Engineer: The target is the bacterial crossover junction endodeoxyribonuclease RuvC: MLILGIDPGTATTGYGLVRLNGKGNEVVTWGLIETAKEGLKENRLDFIYEETSKLILKHKPDIFVIERIFFSTNAKTVIAVGQAQGVLLLAASKAGVEVAEYAPGTIKKMITGSGRANKKEVQKHIRKILGNRVRSEMHKKTHFDNAADALAIALTHAFKITENNQTQIVKK

The starting minibinder is: EEPFRISDERFRLVIDALKRGEGIFRIDEHGNVNALARSPDGKIYFFTFRASASMRRQLEAAARAQ

Predicted complex (target, then binder):
Amino acid sequence: MLILGIDPGTATTGYGLVRLNGKGNEVVTWGLIETAKEGLKENRLDFIYEETSKLILKHKPDIFVIERIFFSTNAKTVIAVGQAQGVLLLAASKAGVEVAEYAPGTIKKMITGSGRANKKEVQKHIRKILGNRVRSEMHKKTHFDNAADALAIALTHAFKITENNQTQIVKK
Amino acid sequence: EEPFRISDERFRLVIDALKRGEGIFRIDEHGNVNALARSPDGKIYFFTFRASASMRRQLEAAARAQ
Repeated sequence: MLILGIDPGTATTGYGLVRLNGKGNEVVTWGLIETAKEGLKENRLDFIYEETSKLILKHKPDIFVIERIFFSTNAKTVIAVGQAQGVLLLAASKAGVEVAEYAPGTIKKMITGSGRANKKEVQKHIRKILGNRVRSEMHKKTHFDNAADALAIALTHAFKITENNQTQIVKK
Repeated sequence: EEPFRISDERFRLVIDALKRGEGIFRIDEHGNVNALARSPDGKIYFFTFRASASMRRQLEAAARAQ
């Protein structure tokens, strides 16, 4: 099973691809979809759609995973993220890829195991594992954070499937 | 077979990665572990398993060693 996690931002969209199987569970790849800041919003959304569609075609994921929007803090960012998420969901639907969604709190708990850990701690640890000092594609800390968040989303689904499968086996 | 088992080889991979500061884990109140570990070959693996009390002590000690 190949799981694609995507985390839209204002200027960059992070993605992470993980493989879940009985012989090896591995992080396959990760990266960014970067948009030009100078262009019209509809052109940036069109670019996100096209690049996401290419990513789905290239990797052929079994499932597409997103983070549920949370309205607690920044209304301008939430609207922009919501528009980008709508485009991502359309790309997945057009490609016939199943979609899963997780709340931010679920992602944090699944990755850290503690309600006391913050998102920055999760990002820091994931970046360390990704080898942030040897990354050839990313030079900005914010860009690494988007990729780390996307991987956290993908890993959350992988862990959730593993837990649910174990529960269903016990039932039978 | 136990649904939450990990091989000794894979557990050692997690322990060694934690000692290098190249791993993370989460453990819940029931001993269920989700772990992420970078191996020396640069590949990144993840595991779900049930930890015994001995395994829990090893995980925690390895994380402190960094």

Analyst: All structures and outcomes here are computed predictions, not laboratory measurements.

Engineer: What happens with F to M at position 46, in the binder's third strand?

Analyst: It is predicted to impair binding. Binder F46 sits against target V18, L20, L155, A158 and F159, among others, and pairs its backbone with target N25. With methionine, the model cannot place the binder reliably. A flexible chain probably fills this hydrophobic site less well than a flat ring.

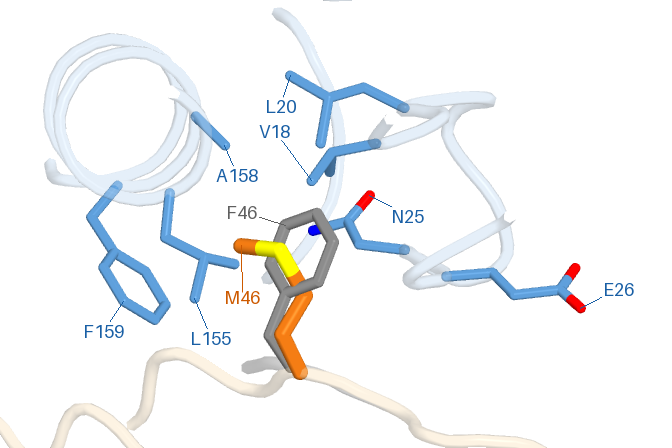
F to M at position 46 near target V18, L20, L155 and F159, with the old side chain gray, the new one orange and target residues blue. Here and below, any dashes link polar atoms that lie close in one sampled model; the description keeps to bonds found in a majority of the models.

Engineer: And I to F at position 44, on the same strand?

Analyst: This is a poorer predicted binder. Binder I44 forms a backbone hydrogen bond with target V27 and nestles against V27, I129 and L130. The variant has no dependable pose. Phenylalanine is also hydrophobic, so its size or shape is the likely problem.

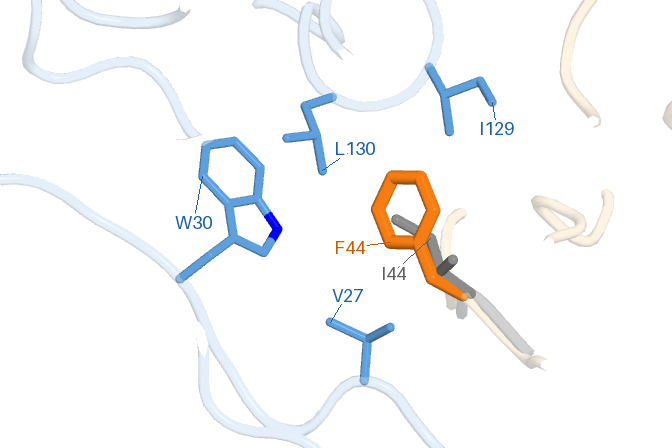
I to F at position 44, with target V27, W30, I129 and L130.

Engineer: What about Q to M at position 66, the binder's C terminus?

Analyst: The replacement is predicted to be neutral. Glutamine only grazes target K128, and methionine makes no lasting contact, so this end seems to contribute little. The starting design remains the parent sequence.

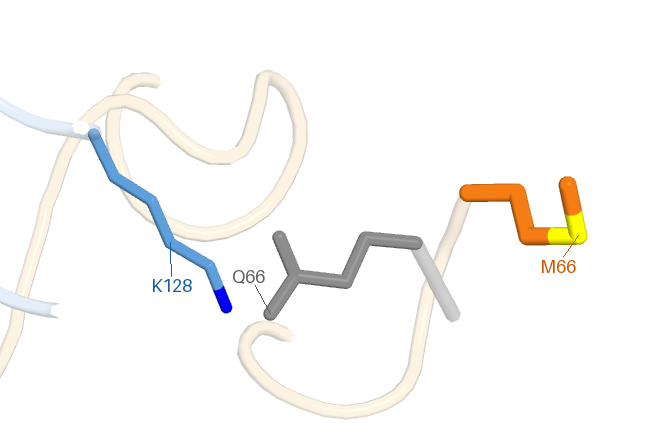
Q to M at position 66, with target K128.

Engineer: How does R to F at position 26, in the first strand, fare?

Analyst: It is predicted to improve binding and becomes the parent sequence. Arginine hydrogen-bonds to the backbone of target M110 and forms a salt bridge with E163. Phenylalanine gives up both and rests against target I111 and V122, while binder I27 gains a backbone hydrogen bond with target S114. Nonpolar packing and the new backbone link may outweigh the lost polar contacts.

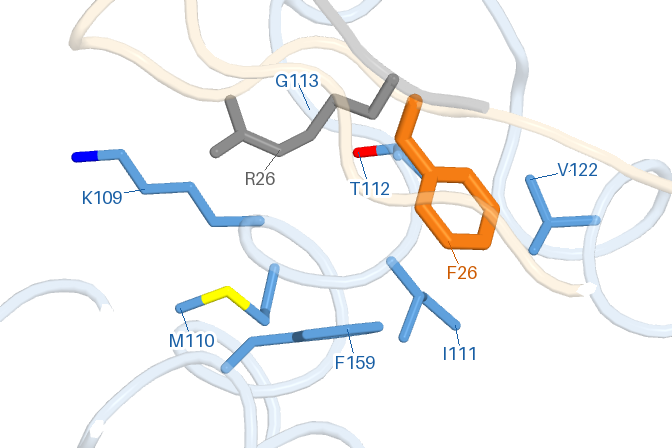
R to F at position 26, with target M110, I111, T112, G113 and V122.

Engineer: The next round combines F to N at position 4, I to M at 24, I to Q at 44 and F to D at 46. What comes of it?

Analyst: The variant is predicted to bind much more weakly, and it has no reliable pose. In the parent sequence, binder F4 lies on target T162 and Q166, and binder I24 on target V122, H125 and I129. Putting polar groups into the hydrophobic sites of binder I44 and F46 is probably costly, especially a charged aspartate, but no single replacement can be blamed.

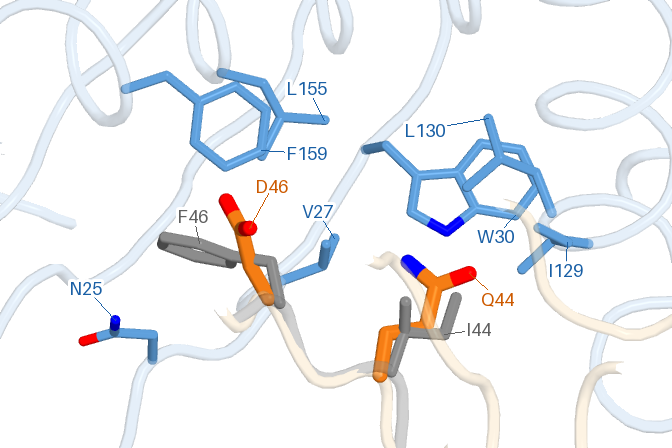
F to D at position 46 and I to Q at 44, laid onto the earlier pose, with target N25, V27, I129, L155 and F159.

Engineer: What about F to H at position 26, N to R at 32, L to I at 36 and K to R at 43?

Analyst: Together they are predicted to be beneficial, and all are carried forward. Binder H26 trades the phenylalanine's contacts for target T112 and G113 and restores the hydrogen bond to the M110 backbone. Binder R43 forms a salt bridge with target E26, where lysine had no steady partner. In the second strand, binder I36 adds target F159 to leucine's contacts with I129 and L155, and the previously unengaged position 32 just reaches target E163. Better polar pairing may help, though the credit belongs to the set.

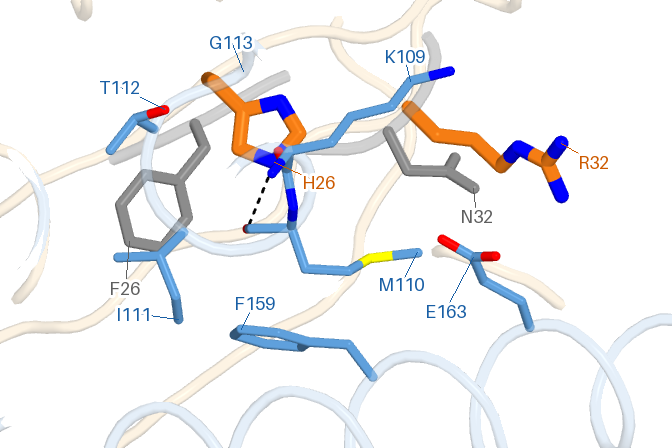
F to H at position 26 and N to R at 32, with target M110, T112, G113 and E163.

Engineer: And E to P at position 22, in a binder loop?

Analyst: By the model, this variant is less likely to bind. Glutamate brushes target K128 and I129. Proline sits more closely on I129, but binder R38 loses its hydrogen bond to that residue's backbone. Proline may constrain the loop unfavorably, though the contacts do not settle the cause.

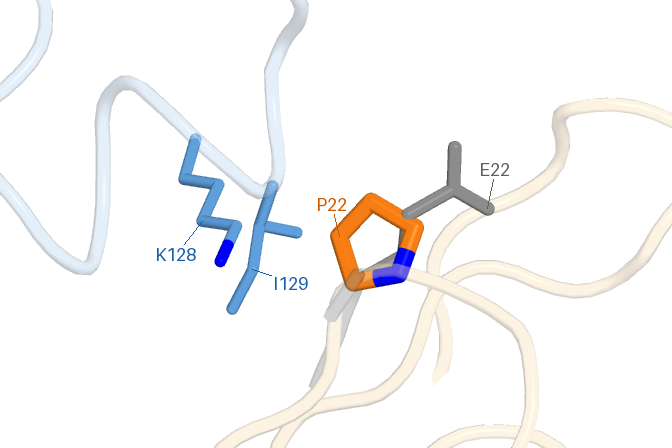
E to P at position 22, with target K128 and I129.

Engineer: What follows from P to R at position 3 with F to H at 46?

Analyst: The pair is predicted to impair binding severely. The binder shifts, and its H46 lies against target M110 and F159, away from the pocket phenylalanine fills. Binder R3 loses proline's contacts with target Q166 and V170, and binder R38 ends up near the like-charged target R133. Histidine may be too polar for the pocket, although this round cannot separate the replacements.

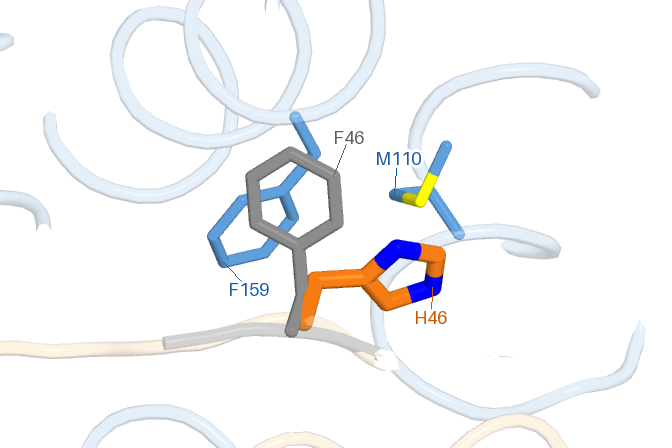
F to H at position 46, with the old binder laid onto the new pose and target M110 and F159 drawn.

Engineer: How about F to W at position 46 with T to R at 48, further along that strand?

Analyst: This is a far poorer predicted binder. Binder W46 keeps phenylalanine's contacts and adds a hydrogen bond to the backbone of target R19. Binder R48 extends beyond threonine's contact with target T162 to F159 and a salt bridge with E163. However, binder R43 loses its salt bridge, and binder I36 leaves target F159. The larger side chains may displace their neighbors, but the contacts do not readily explain so large a drop.

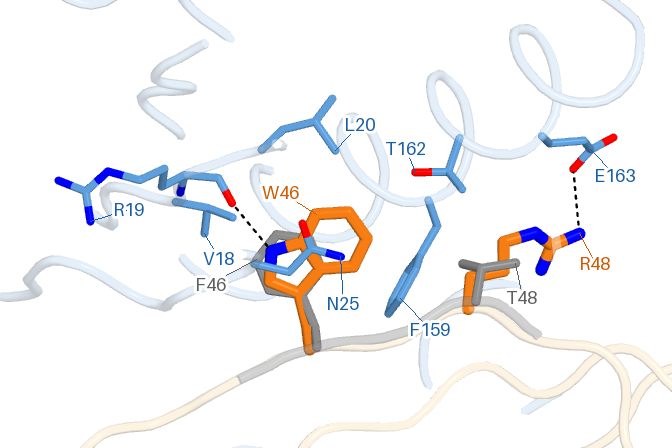
F to W at position 46 and T to R at 48, with target R19, L20, F159, T162 and E163.

Engineer: What does Y to F at position 45 do?

Analyst: Predicted binding is essentially unchanged, so the parent sequence stays. Either ring lies against target E26, suggesting that the hydroxyl is dispensable. Binder R38 loses its hydrogen bond to target I129 here too, so that loss alone is unlikely to explain the proline result at position 22.

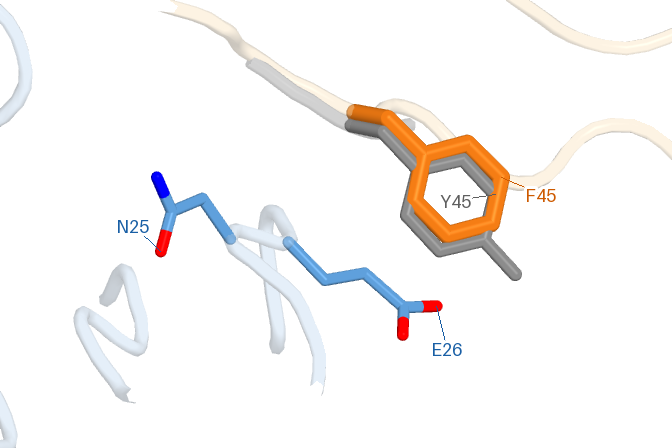
Y to F at position 45, with target N25 and E26.

Engineer: Now take E to D at position 1, I to L at 24, I to F at 36 and R to E at 38. What is the result?

Analyst: The set is predicted to be strongly deleterious, and the model finds no convincing placement. Binder E1 has no steady partner, but binder I24, I36 and R38 all meet target I129. A bulky ring could crowd that patch, and glutamate cannot donate arginine's hydrogen bond to the backbone. Their separate effects are unknown.

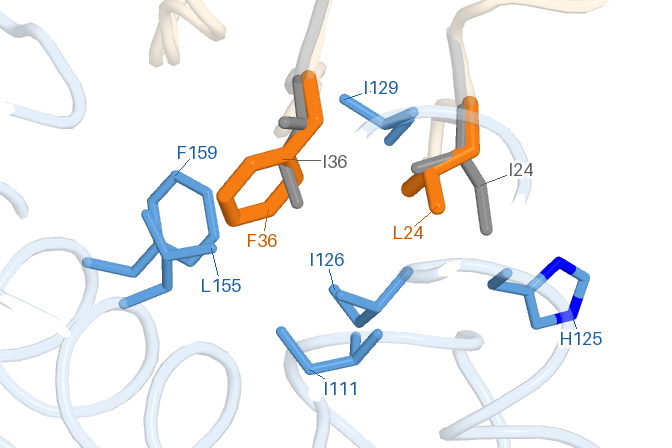
I to F at position 36 and I to L at 24, laid onto the earlier pose, with target H125, I129, L155 and F159.

Engineer: And F to M at position 46 together with Q to W at 66?

Analyst: It is much less likely to bind, by the model, and again lacks a trustworthy pose. Binder Q66 only skims target K128, whereas binder F46 fills the hydrophobic pocket. Methionine there was unfavorable alone, making it the likelier cause, though tryptophan may contribute.

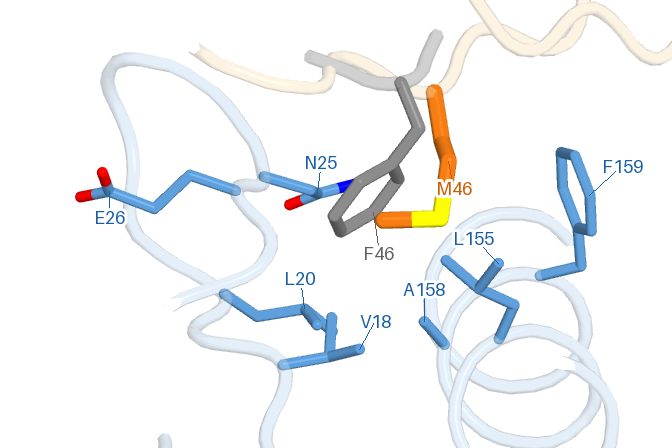
F to M at position 46, with target V18, L20, L155, A158 and F159.

Engineer: What about P to R at position 3 by itself?

Analyst: The model predicts little change in binding, and it is not kept. This loop residue moves from target Q166 and V170 to I169. Since arginine is tolerated alone, its earlier pairing with histidine at binder position 46 probably suffered mainly from the histidine.

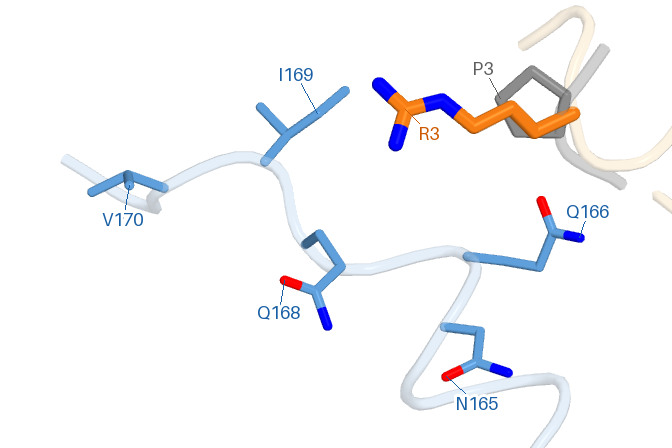
P to R at position 3, with target Q166, I169 and V170.

Engineer: How does A to W at position 35, in the second strand, turn out?

Analyst: The variant is predicted to bind more weakly. Tryptophan, like alanine, makes only glancing contact with target F159. Elsewhere, binder R10 loses its hydrogen bond to target K23, binder H26 leaves target T112, and binder E29 approaches the like-charged target E163. The added bulk seems to disturb the fit indirectly.

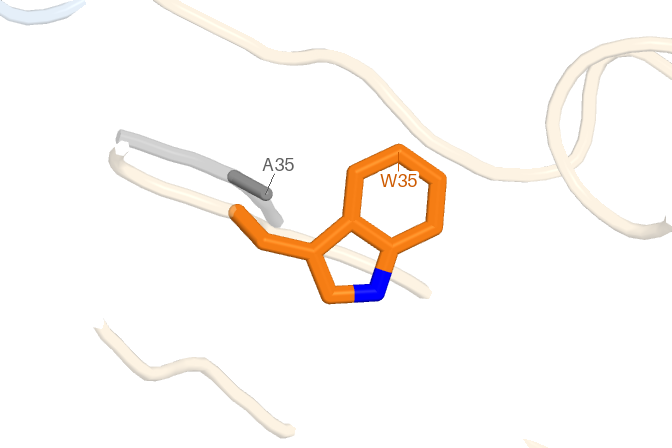
A to W at position 35, with no target residue close enough to be drawn.

Engineer: And I to V at position 24 with T to M at 48?

Analyst: This variant is predicted to bind more tightly and becomes the parent sequence. Binder V24 keeps target H125 and I129 and adds K128. Where threonine touches only target T162, binder M48 spans F159, T162 and E163. Binder N34 also gains a hydrogen bond to the target M110 backbone, while binder I36 loses target L155. Methionine's long nonpolar chain plausibly suits this helix surface, but either replacement could drive the gain.

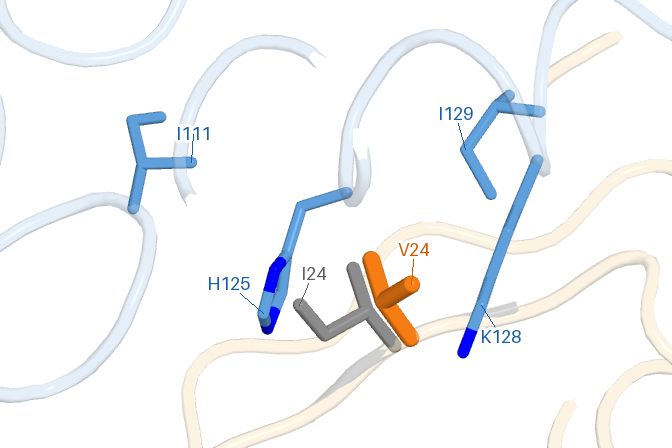
I to V at position 24, with target I111, H125, K128 and I129.

Engineer: What happens with R to K at position 32 and M to A at 48?

Analyst: They are predicted to impair binding. In the parent sequence, binder R32 both lies against target E163 and forms a salt bridge with it, and lysine keeps only the bridge. Alanine hardly reaches target F159, T162 and Q166. Both replacements reduce packing on this helix, which may account for the decline.

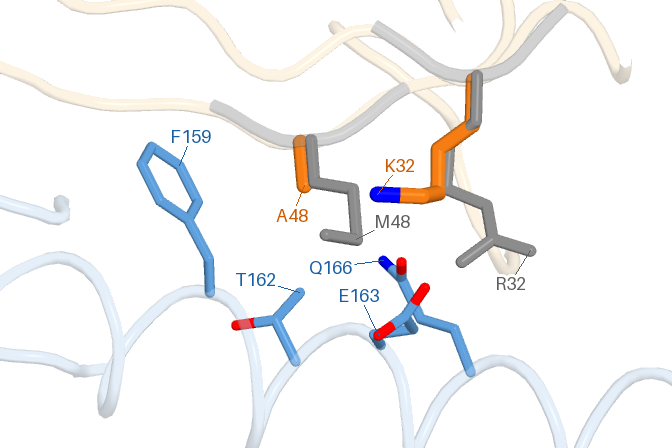
M to A at position 48 and R to K at 32, with target F159, T162, E163 and Q166.

Engineer: How about E to R at position 1 and P to H at 3?

Analyst: The pair makes a much poorer predicted binder, with no reliable pose. Binder E1 only brushes target I169, and binder P3 rests on target Q166 and V170. Since position 3 tolerated arginine earlier, these contacts do not explain the size of the loss.

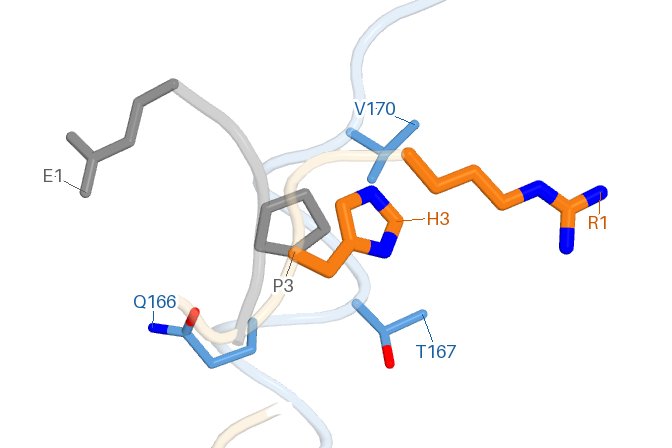
P to H at position 3 and E to R at 1, laid onto the earlier pose, with target Q166, T167 and V170.

Engineer: And F to M at position 4 with N to D at 34?

Analyst: This is predicted to be highly deleterious, and the model cannot settle on a placement. Binder F4 lies against target Q166, while binder N34 touches target F159 and hydrogen-bonds to the M110 backbone. Aspartate lacks asparagine's donor group and puts a charge beside a hydrophobic ring. That could be costly, as could losing the ring at binder position 4.

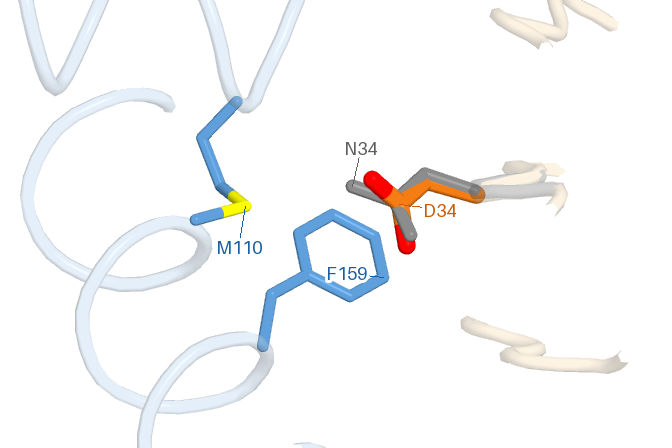
N to D at position 34, laid onto the earlier pose, with target M110 and F159.

Engineer: Which design is best overall?

Analyst: The one from round 15, a far better predicted binder than the start, with a confidently modelled interface. It carries V24, H26, R32, I36, R43 and M48: EEPFRISDERFRLVIDALKRGEGVFHIDEHGRVNAIARSPDGRIYFFMFRASASMRRQLEAAARAQ

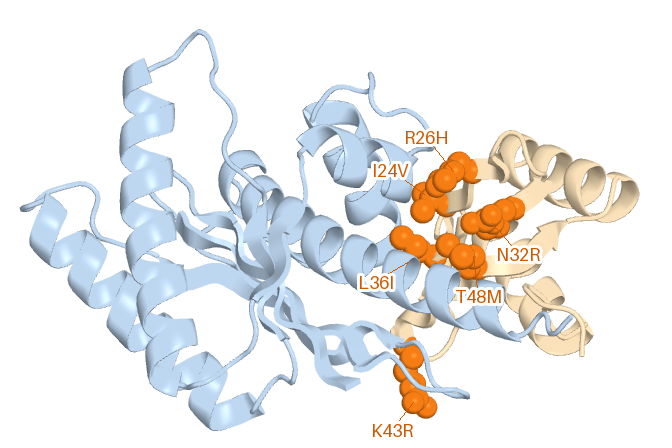
The whole final complex, with the target pale blue, the binder pale orange and side chains that differ from the start as orange spheres.

Engineer: What does this target want from a binder?

Analyst: The predictions favor a strand that pairs with target N25 and V27, with phenylalanine at binder position 46 in the hydrophobic pocket and isoleucine at 44. They favor compact branched side chains at binder positions 24 and 36 around target I129, and methionine at 48 along the target helix bearing F159 and T162.

Around that core, the preferred design has binder H26 and N34 hydrogen-bonding to the target M110 backbone, and binder R32 and R43 pairing with target E163 and E26 respectively. These choices appear only in combinations, so their individual value is less certain.

The predictions argue against replacing binder F46, adding bulk at 35 or 44, introducing proline at 22 and, more tentatively, putting acidic groups beside the hydrophobic patches. Binder positions 45 and 66 tolerate the single replacements tried, while the N-terminal loop gives mixed results and calls for caution.